The binder covers a patch of helix and loop on a YkuS family protein from an unclassified Ammoniphilus, where small residues and exposed backbone lie among several acidic side chains. All structures and binding effects described here are predicted by computation; none has been measured in the laboratory.

Target sequence: MPTIAIEQSLREVEKYLRSNGMNVVGIGTNAASDADAFVISGMDQNVMGFAEAATGSPVINAEGKTPEQILRQINHAIPHH

Starting antibody Fv: VH: QVQLVQSGAEVKKPGSSVKVSCKASGGSFSIYYISWVRQAPGQGLEWMGSIKPESGKTNYAQKFQGRVTITADESTSTAYMELSSLRSEDTAVYYCARIPKGRYDHWGQGTLVTVSS VL: DIQMTQSPSSVSASVGDRVTITCRASQGIFSFLNWYQQKPGKAPKLLIYAADKLQSGVPSRFSGSGSGTDFTLTISSLQPEDFATYYCQQNYGSPTFGQGTKVEIK

Folding the sequences together gives this model.
Amino acid sequence: MPTIAIEQSLREVEKYLRSNGMNVVGIGTNAASDADAFVISGMDQNVMGFAEAATGSPVINAEGKTPEQILRQINHAIPHH
Amino acid sequence: QVQLVQSGAEVKKPGSSVKVSCKASGGSFSIYYISWVRQAPGQGLEWMGSIKPESGKTNYAQKFQGRVTITADESTSTAYMELSSLRSEDTAVYYCARIPKGRYDHWGQGTLVTVSS
Amino acid sequence: DIQMTQSPSSVSASVGDRVTITCRASQGIFSFLNWYQQKPGKAPKLLIYAADKLQSGVPSRFSGSGSGTDFTLTISSLQPEDFATYYCQQNYGSPTFGQGTKVEIK
Repeated sequence: MPTIAIEQSLREVEKYLRSNGMNVVGIGTNAASDADAFVISGMDQNVMGFAEAATGSPVINAEGKTPEQILRQINHAIPHH
Repeated sequence: QVQLVQSGAEVKKPGSSVKVSCKASGGSFSIYYISWVRQAPGQGLEWMGSIKPESGKTNYAQKFQGRVTITADESTSTAYMELSSLRSEDTAVYYCARIPKGRYDHWGQGTLVTVSS
Repeated sequence: DIQMTQSPSSVSASVGDRVTITCRASQGIFSFLNWYQQKPGKAPKLLIYAADKLQSGVPSRFSGSGSGTDFTLTISSLQPEDFATYYCQQNYGSPTFGQGTKVEIK
């Protein structure tokens, strides 16, 4: 079950990702340190203290996207087996 | 299993450049960040920069900004690190490593670069 | 950049000893902290990720703890193969490593 670190303001996306079998945690939590992907609002990208190089995980900008589009981006971006 | 194999040791003069290669096999290349980390003799580990081969996106440590260039060739599954304007304090073992989720879980064998006049 | 400071710089210990190494971050990093082991002439090997999670294939005598700024690596019963240098590394911001702790034979 993939773990997705999400910006807390994105409540509808969070709900959708949970209903689609994802473990969702807040970005500003210890659990985010093991996240498979990060989902942000786009307005706070520089404030979250994450760089893809540091985390090694995809950072997906939620701006202008439906929850379904975000889910597809997550599934595409996470290394698959 | 992923294997990272680096190019051989080099001896360089001050002011020149060095380009070290890192070839990946046995796993996905393009979707994982590759980082370059160096270790001067008897010293600790120092991150230099990273690349995600799929996008070509790079990030460099501030210390190396302007002197380091990291590239990747997806067709050969090879990442490269070039360090210019070499000085004696650049003498180090240079490692590449794969970094899924910020963990350096696979490392190349290291490439010794010696800078001497 | 986030500075990582390890303590002690070295420890002299015997097989069977409990060894504790600490790592302090210059700012809060939650649990974005990894531990590595390095033997002479070899690349580092990942031991612990996310502060307290054991990497696959690593013996259970290794454990990690802490969050925020203060972190600890513990080797519960030192084995001959554990004499090495240990590094912490944060991945909250641009990656930085502690200066290392050498565990050597007493």

Binder residues carry the prefix H: (heavy chain) or L: (light chain) and are numbered sequentially along each chain; unprefixed residues belong to the target. Each variant is made from, and compared with, the best design so far, called the template.

The first variant, H:G102A/H:R103Y, alters CDR-H3, where H:Gly102 shares a backbone hydrogen bond with Thr55 and H:Arg103 forms a salt bridge with Asp34. The pair is predicted to weaken binding to the target greatly and is discarded. No reliable bound arrangement emerges. Tyrosine cannot replace the positive charge, and alanine may restrict the loop, but the two effects are not separated here.

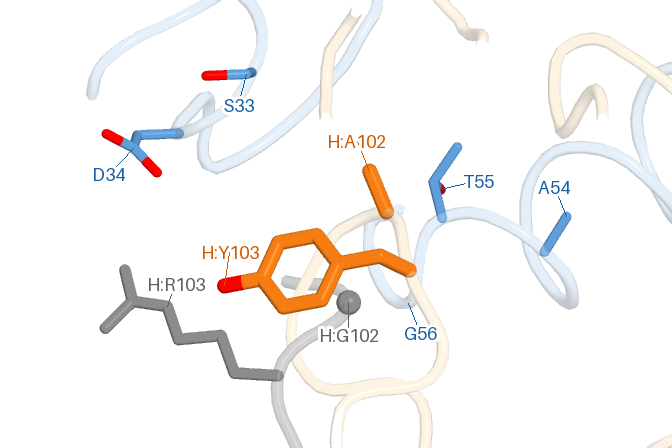
H:G102A/H:R103Y near Asp34 and Thr55, with old side chains in gray, new ones in orange and target residues in blue. These views use one predicted model apiece and draw its polar contacts as dashes; the discussion ignores those that don't recur across predictions.

In L:S31P/L:Y49H, the CDR-L1 serine being replaced hydrogen-bonds to Asn30 through its side chain and to Asn30 and Ser33 through its backbone, while the framework tyrosine grazes Asp34. This variant is expected to weaken the complex severely and is dropped. Its placement on the target is uncertain. Proline lacks an amide hydrogen, so it may disrupt the backbone bonding.

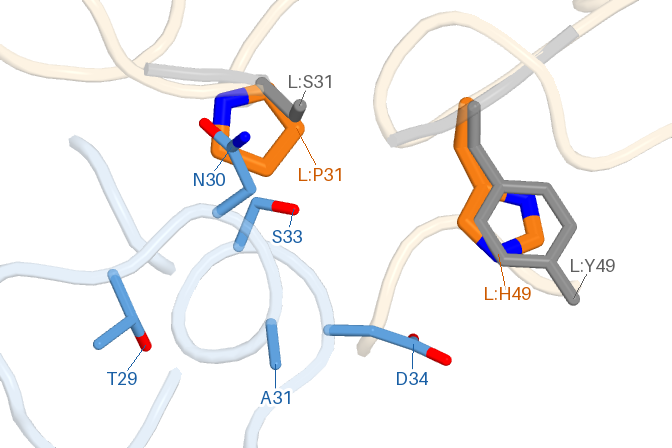
L:S31P/L:Y49H laid onto the template's pose, near Asn30, Ser33 and Asp34.

H:Y32T/H:K57S replaces a CDR-H1 tyrosine resting against Pro79 and a CDR-H2 lysine that just reaches Glu52. Introduced into this binder, the pair is computed to be roughly neutral for binding, and the template stays. H:Thr32 makes no lasting contact, H:Ser57 brushes Ala53, and H:Lys101 stops packing against Asp34. A new salt bridge from H:Lys52 to Glu52 may offset the losses.

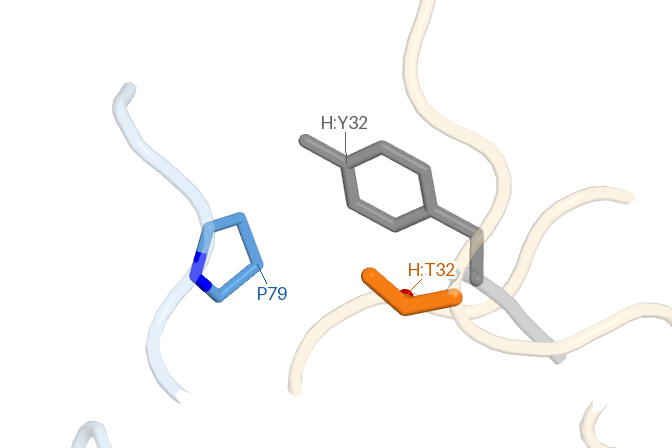
H:Y32T beside Pro79.

H:R103G/L:S31K changes the arginine paired with Asp34 and the serine bonded to Asn30 and Ser33. After these replacements, the binder is predicted to bind far more loosely, and neither is kept. The model gives no dependable complex. A lost salt bridge, a more flexible CDR-H3 or crowding by the long lysine could each contribute.

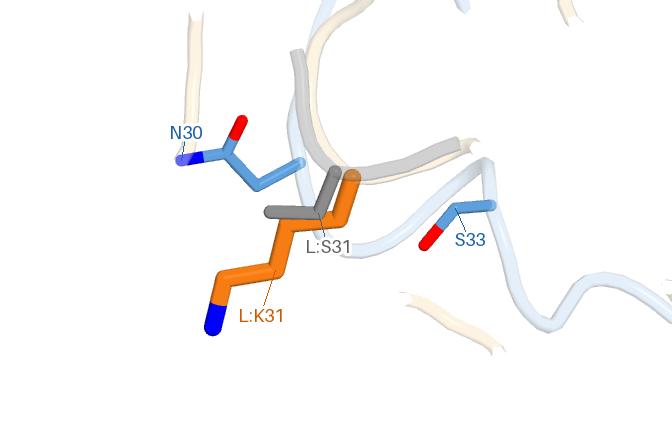
L:S31K laid onto the template's pose, beside Asn30 and Ser33.

H:I99L/L:S31A changes that same serine along with a CDR-H3 isoleucine in marginal contact with Ala53 and Gly56. The pair strengthens predicted binding and becomes the template. H:Leu99 packs against Thr55 and Gly56, while L:Ala31 gives up the side-chain hydrogen bond but retains the backbone bonds and the packing against Asn30. Leucine, which branches farther from the backbone, may fit this surface better, and the serine hydroxyl appears dispensable.

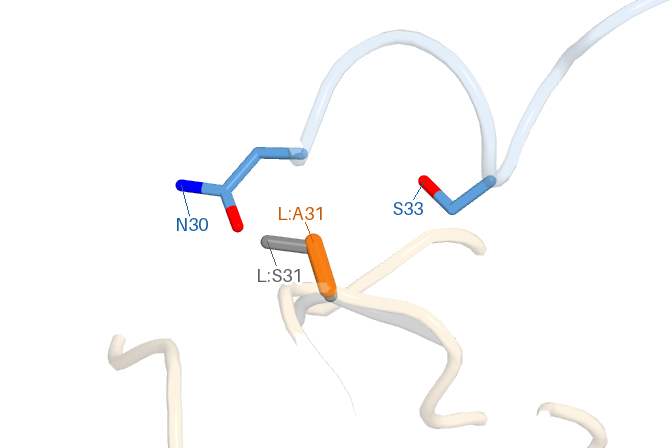
L:S31A beside Asn30 and Ser33.

In L:F30T/L:G93P, the original CDR-L1 phenylalanine lies across Gly28, Thr29 and Asn30, and the CDR-L3 glycine skims Phe50 and Ala54. The variant is expected to weaken the complex greatly and is set aside. No binding mode is clear. Threonine probably cannot cover the surface that the ring does, and proline may distort CDR-L3.

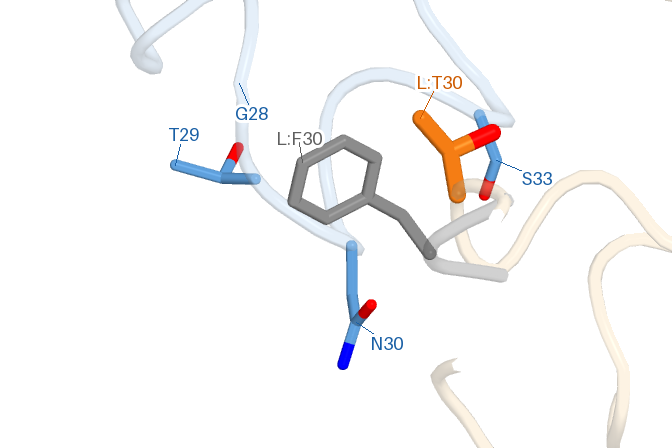
L:F30T laid onto the template's pose, near Gly28, Thr29 and Asn30.

H:I31T/L:N91D replaces a CDR-H1 isoleucine packed against Pro79 and a CDR-L3 asparagine lightly touching Ala54 and Thr55. In this binder, the pair is a major predicted setback for binding and is not retained. The Fv cannot be placed with confidence. Aspartate brings negative charge toward an already acidic surface, and threonine offers Pro79 less hydrocarbon; either may be costly.

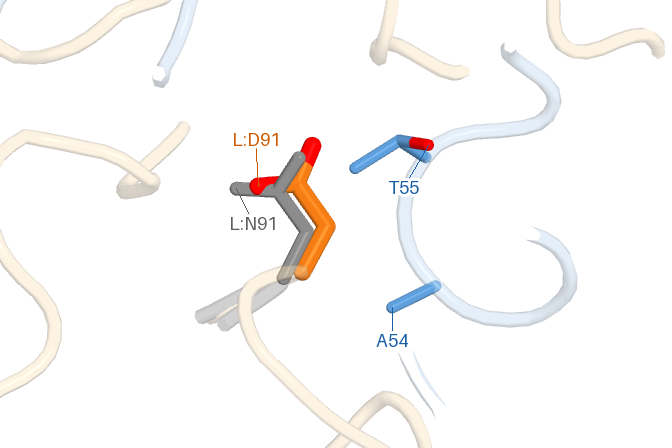
L:N91D laid onto the template's pose, near Ala54 and Thr55.

H:R103K/L:Y92S exchanges the arginine that bridges to Asp34 and a CDR-L3 tyrosine at the edge of Phe50. Afterward, the binder is modelled as binding much more loosely, so the template stands. H:Lys103 holds no steady contact, and L:Ser92 only grazes Ala54. L:Phe30 gains Ile27, but H:Ile31 and H:Tyr32 leave Pro79, and H:Leu99 leaves Thr55. Positive charge alone may not substitute for the reach and forked tip of arginine, although the light-chain replacement could also drive the shift.

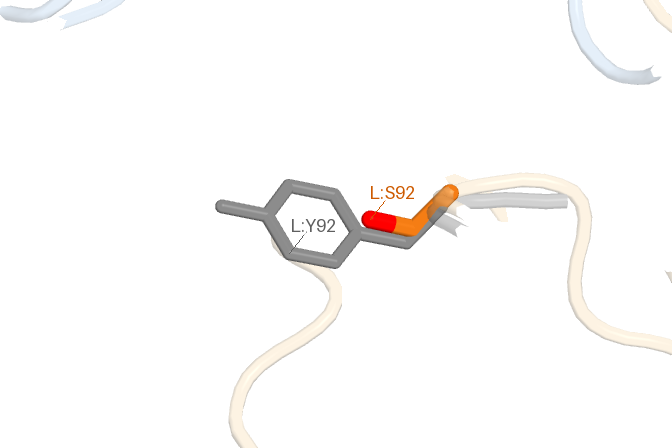
L:Y92S with the template laid onto the variant's pose and no target residue close enough to draw.

H:K57S/L:F32Y acts on H:Lys57, which in the current template forms a salt bridge with Glu52, and on L:Phe32 of CDR-L1, which sits against Ala32, Ser33, Phe38 and Thr55. The pair leaves predicted binding essentially unchanged and is not adopted. The salt bridge disappears, L:Tyr32 keeps all those partners except Phe38, and L:Pro95 loses its packing against Ala54. The bridge therefore seems optional, and either aromatic ring appears serviceable.

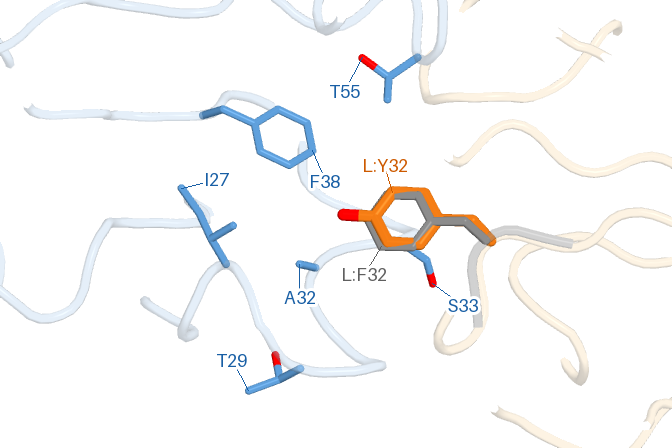
L:F32Y among Ala32, Ser33, Phe38 and Thr55.

H:G102Y/L:F32L replaces the same phenylalanine and the glycine whose backbone bonds to Thr55. This combination is expected to make the complex far weaker and is discarded. No well-defined interface results. A tyrosine may be too bulky where the two backbones meet, and leucine lacks the flat face shared by phenylalanine and tyrosine.

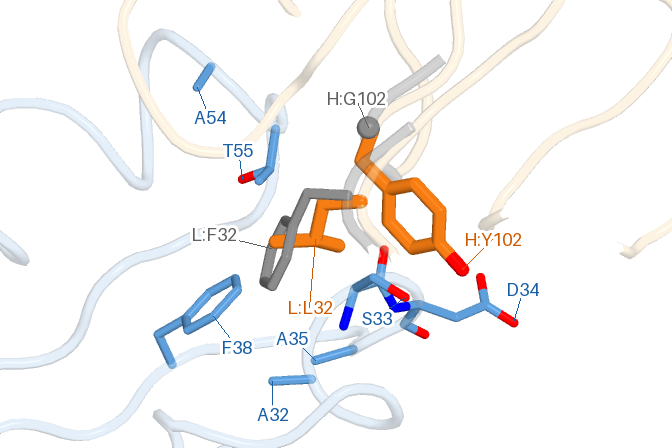
H:G102Y/L:F32L laid onto the template's pose, near Ala32, Ser33, Phe38 and Thr55.

In H:Y32W/H:K101H, the outgoing tyrosine contacts Pro79. The outgoing CDR-H3 lysine lies against Asp34 and Asp36, forms salt bridges with both, and shares a backbone hydrogen bond with Thr55. Introduced into the template, the pair is a computed setback for binding and is dropped. H:Trp32 still meets Pro79, but H:His101 keeps only the backbone bond. The likelier cause is histidine, which is shorter than lysine and mostly uncharged at neutral pH, making it a poor partner for the aspartates.

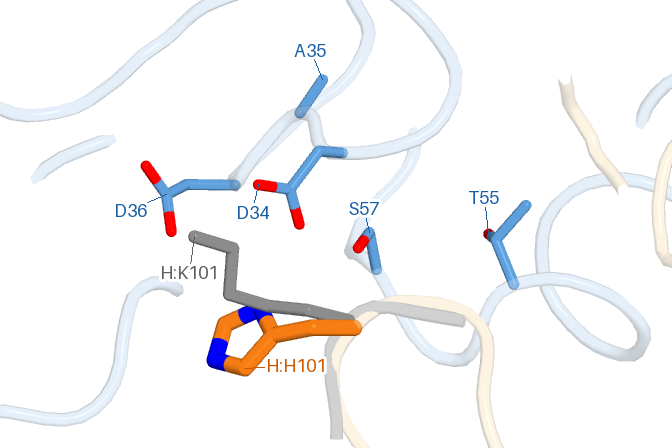
H:K101H near Asp34, Asp36 and Thr55.

H:Y33W/L:N91Y changes a CDR-H1 tyrosine that hydrogen-bonds to Glu52 and lies against Glu52 and Gly56, together with the asparagine bordering Ala54 and Thr55. After these replacements, the binder is predicted to bind more tightly, and both enter the template. H:Trp33 loses the hydrogen bond but spans Glu52, Ala53 and Gly56. L:Tyr91 packs against Ser33 and hydrogen-bonds to its backbone, while H:Tyr32 slips off Pro79. The larger side chains plausibly fill space left by the target's small residues.

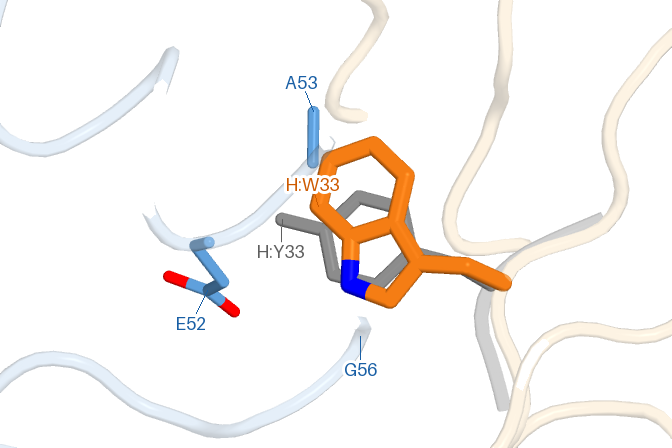
H:Y33W beside Glu52, Ala53 and Gly56.

H:G102A/L:Y91F adds a methyl group to the glycine bonded to Thr55 and removes the hydroxyl from the tyrosine bonded to Ser33. The pair weakens modelled binding and is not kept. L:Phe91 loses Ser33 and only brushes Ala54 and Thr55. H:Ala102 keeps its backbone bond to Thr55, but H:Lys101 loses its own. Meanwhile H:Tyr32 regains Pro79, H:Trp33 hydrogen-bonds to Glu52, and H:Lys52 takes over the Glu52 salt bridge from H:Lys57. The hydroxyl probably anchors the ring, though strain from alanine may also matter.

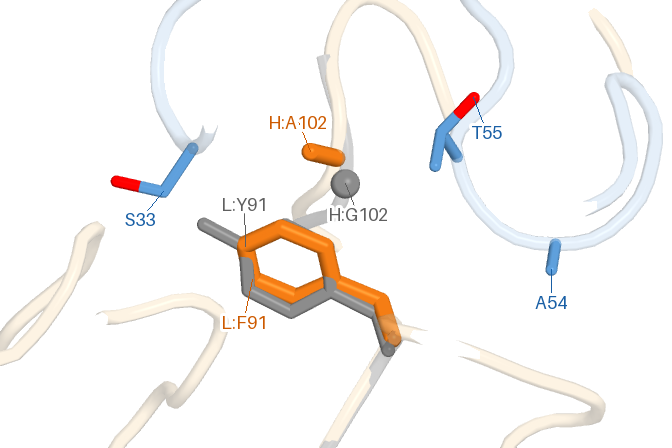
H:G102A/L:Y91F near Ser33, Ala54 and Thr55.

H:P100Y/H:D105A lies within CDR-H3, where the proline scarcely reaches Thr55 and the aspartate has no persistent target contact. The variant is expected to strengthen the complex and becomes the template. H:Tyr100 only skims Asp36 and Thr55, H:Ala105 remains unengaged, and H:Tyr32 returns to Pro79. These contacts do little to explain the gain. Removing a negative charge from a loop facing acidic residues, or altering that loop's shape, might help.

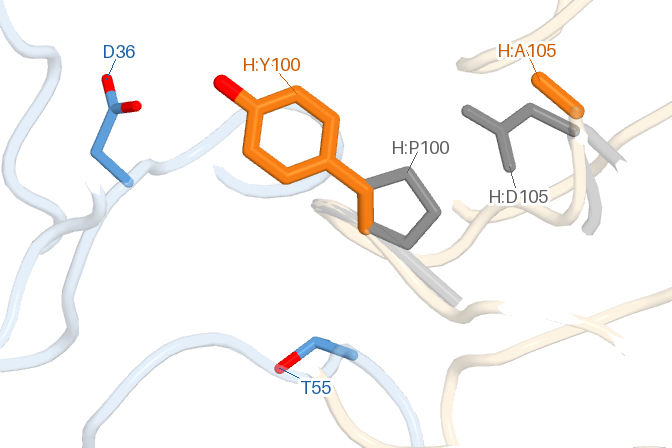
H:P100Y/H:D105A with Asp36 and Thr55.

L:K53R/L:S94G replaces a CDR-L2 lysine lying against Asp34 and a CDR-L3 serine in slight contact with Phe50. In this binder, the pair is predicted to be about neutral for binding and is not carried forward. L:Arg53 forms a salt bridge with Asp34, and L:Gly94 stays at the margin of Phe50. Because Asp34 already pairs with H:Lys101 and H:Arg103, another partner may add little.

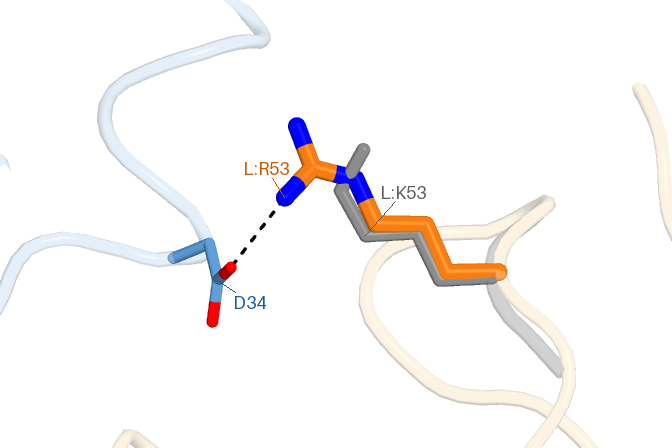
L:K53R beside Asp34.

H:S28T/L:P95I alters a CDR-H1 serine and a CDR-L3 proline, neither of which steadily contacts the target in this template. After the change, the binder is expected to bind much as before, and the template is retained. H:Thr28 remains without a partner, while L:Ile95 meets Ala54, a contact perhaps too small to matter.

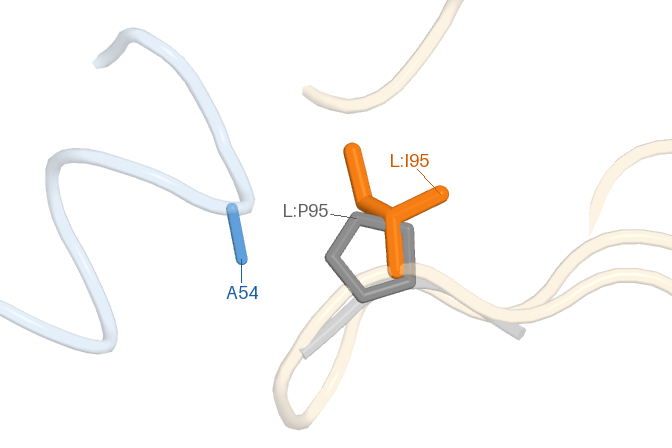
L:P95I beside Ala54.

The best design overall carries H:Y33W/H:I99L/H:P100Y/H:D105A/L:S31A/L:N91Y. It is predicted to bind far better than the starting Fv, and its interface is modelled with confidence.

Final sequence: VH: QVQLVQSGAEVKKPGSSVKVSCKASGGSFSIYWISWVRQAPGQGLEWMGSIKPESGKTNYAQKFQGRVTITADESTSTAYMELSSLRSEDTAVYYCARLYKGRYAHWGQGTLVTVSS VL: DIQMTQSPSSVSASVGDRVTITCRASQGIFAFLNWYQQKPGKAPKLLIYAADKLQSGVPSRFSGSGSGTDFTLTISSLQPEDFATYYCQQYYGSPTFGQGTKVEIK

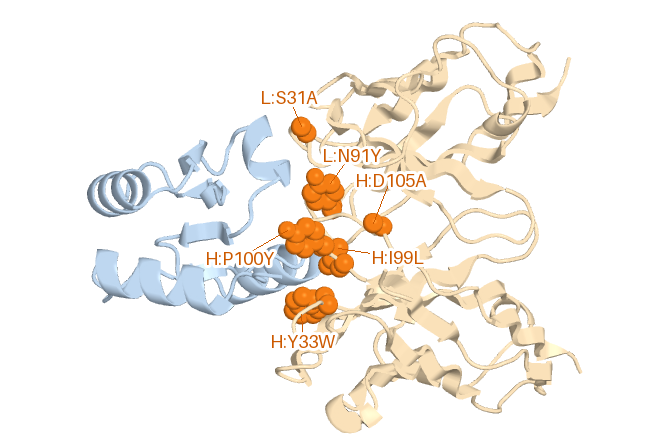
The whole final complex, with the target in pale blue, the binder in pale orange and side chains that differ from the start as orange spheres.

Against this target, the predictions favor a CDR-H3 that presents long, positively charged side chains to the aspartates: H:Lys101 for Asp34 and Asp36, and H:Arg103 for Asp34. Between them, H:Gly102 brings the loop's backbone against that of Thr55, with H:Leu99 packing alongside. H:Tyr100 and H:Ala105 are favored as a pair, for reasons that remain unclear.

Around this loop, the favored side chains are aromatic rings laid over small residues and backbone: H:Trp33 on Glu52, Ala53 and Gly56; L:Phe30 on Gly28 through Asn30; phenylalanine or tyrosine at L:32 on Ala32 and Ser33; and L:Tyr91, with its hydroxyl, on Ser33. A small residue at L:31 preserves the backbone bonds to Asn30 and Ser33. H:Ile31 and H:Tyr32 cover Pro79, although the latter tolerates replacement, as do H:Lys57, L:Lys53, L:Ser94 and L:Pro95.

The predictions disfavor replacing H:Lys101 or H:Arg103, enlarging H:Gly102, removing the CDR-L1 rings, placing proline or lysine at L:31, and putting an acid at L:91. Since every variant combines two replacements, these preferences for individual positions remain inferences.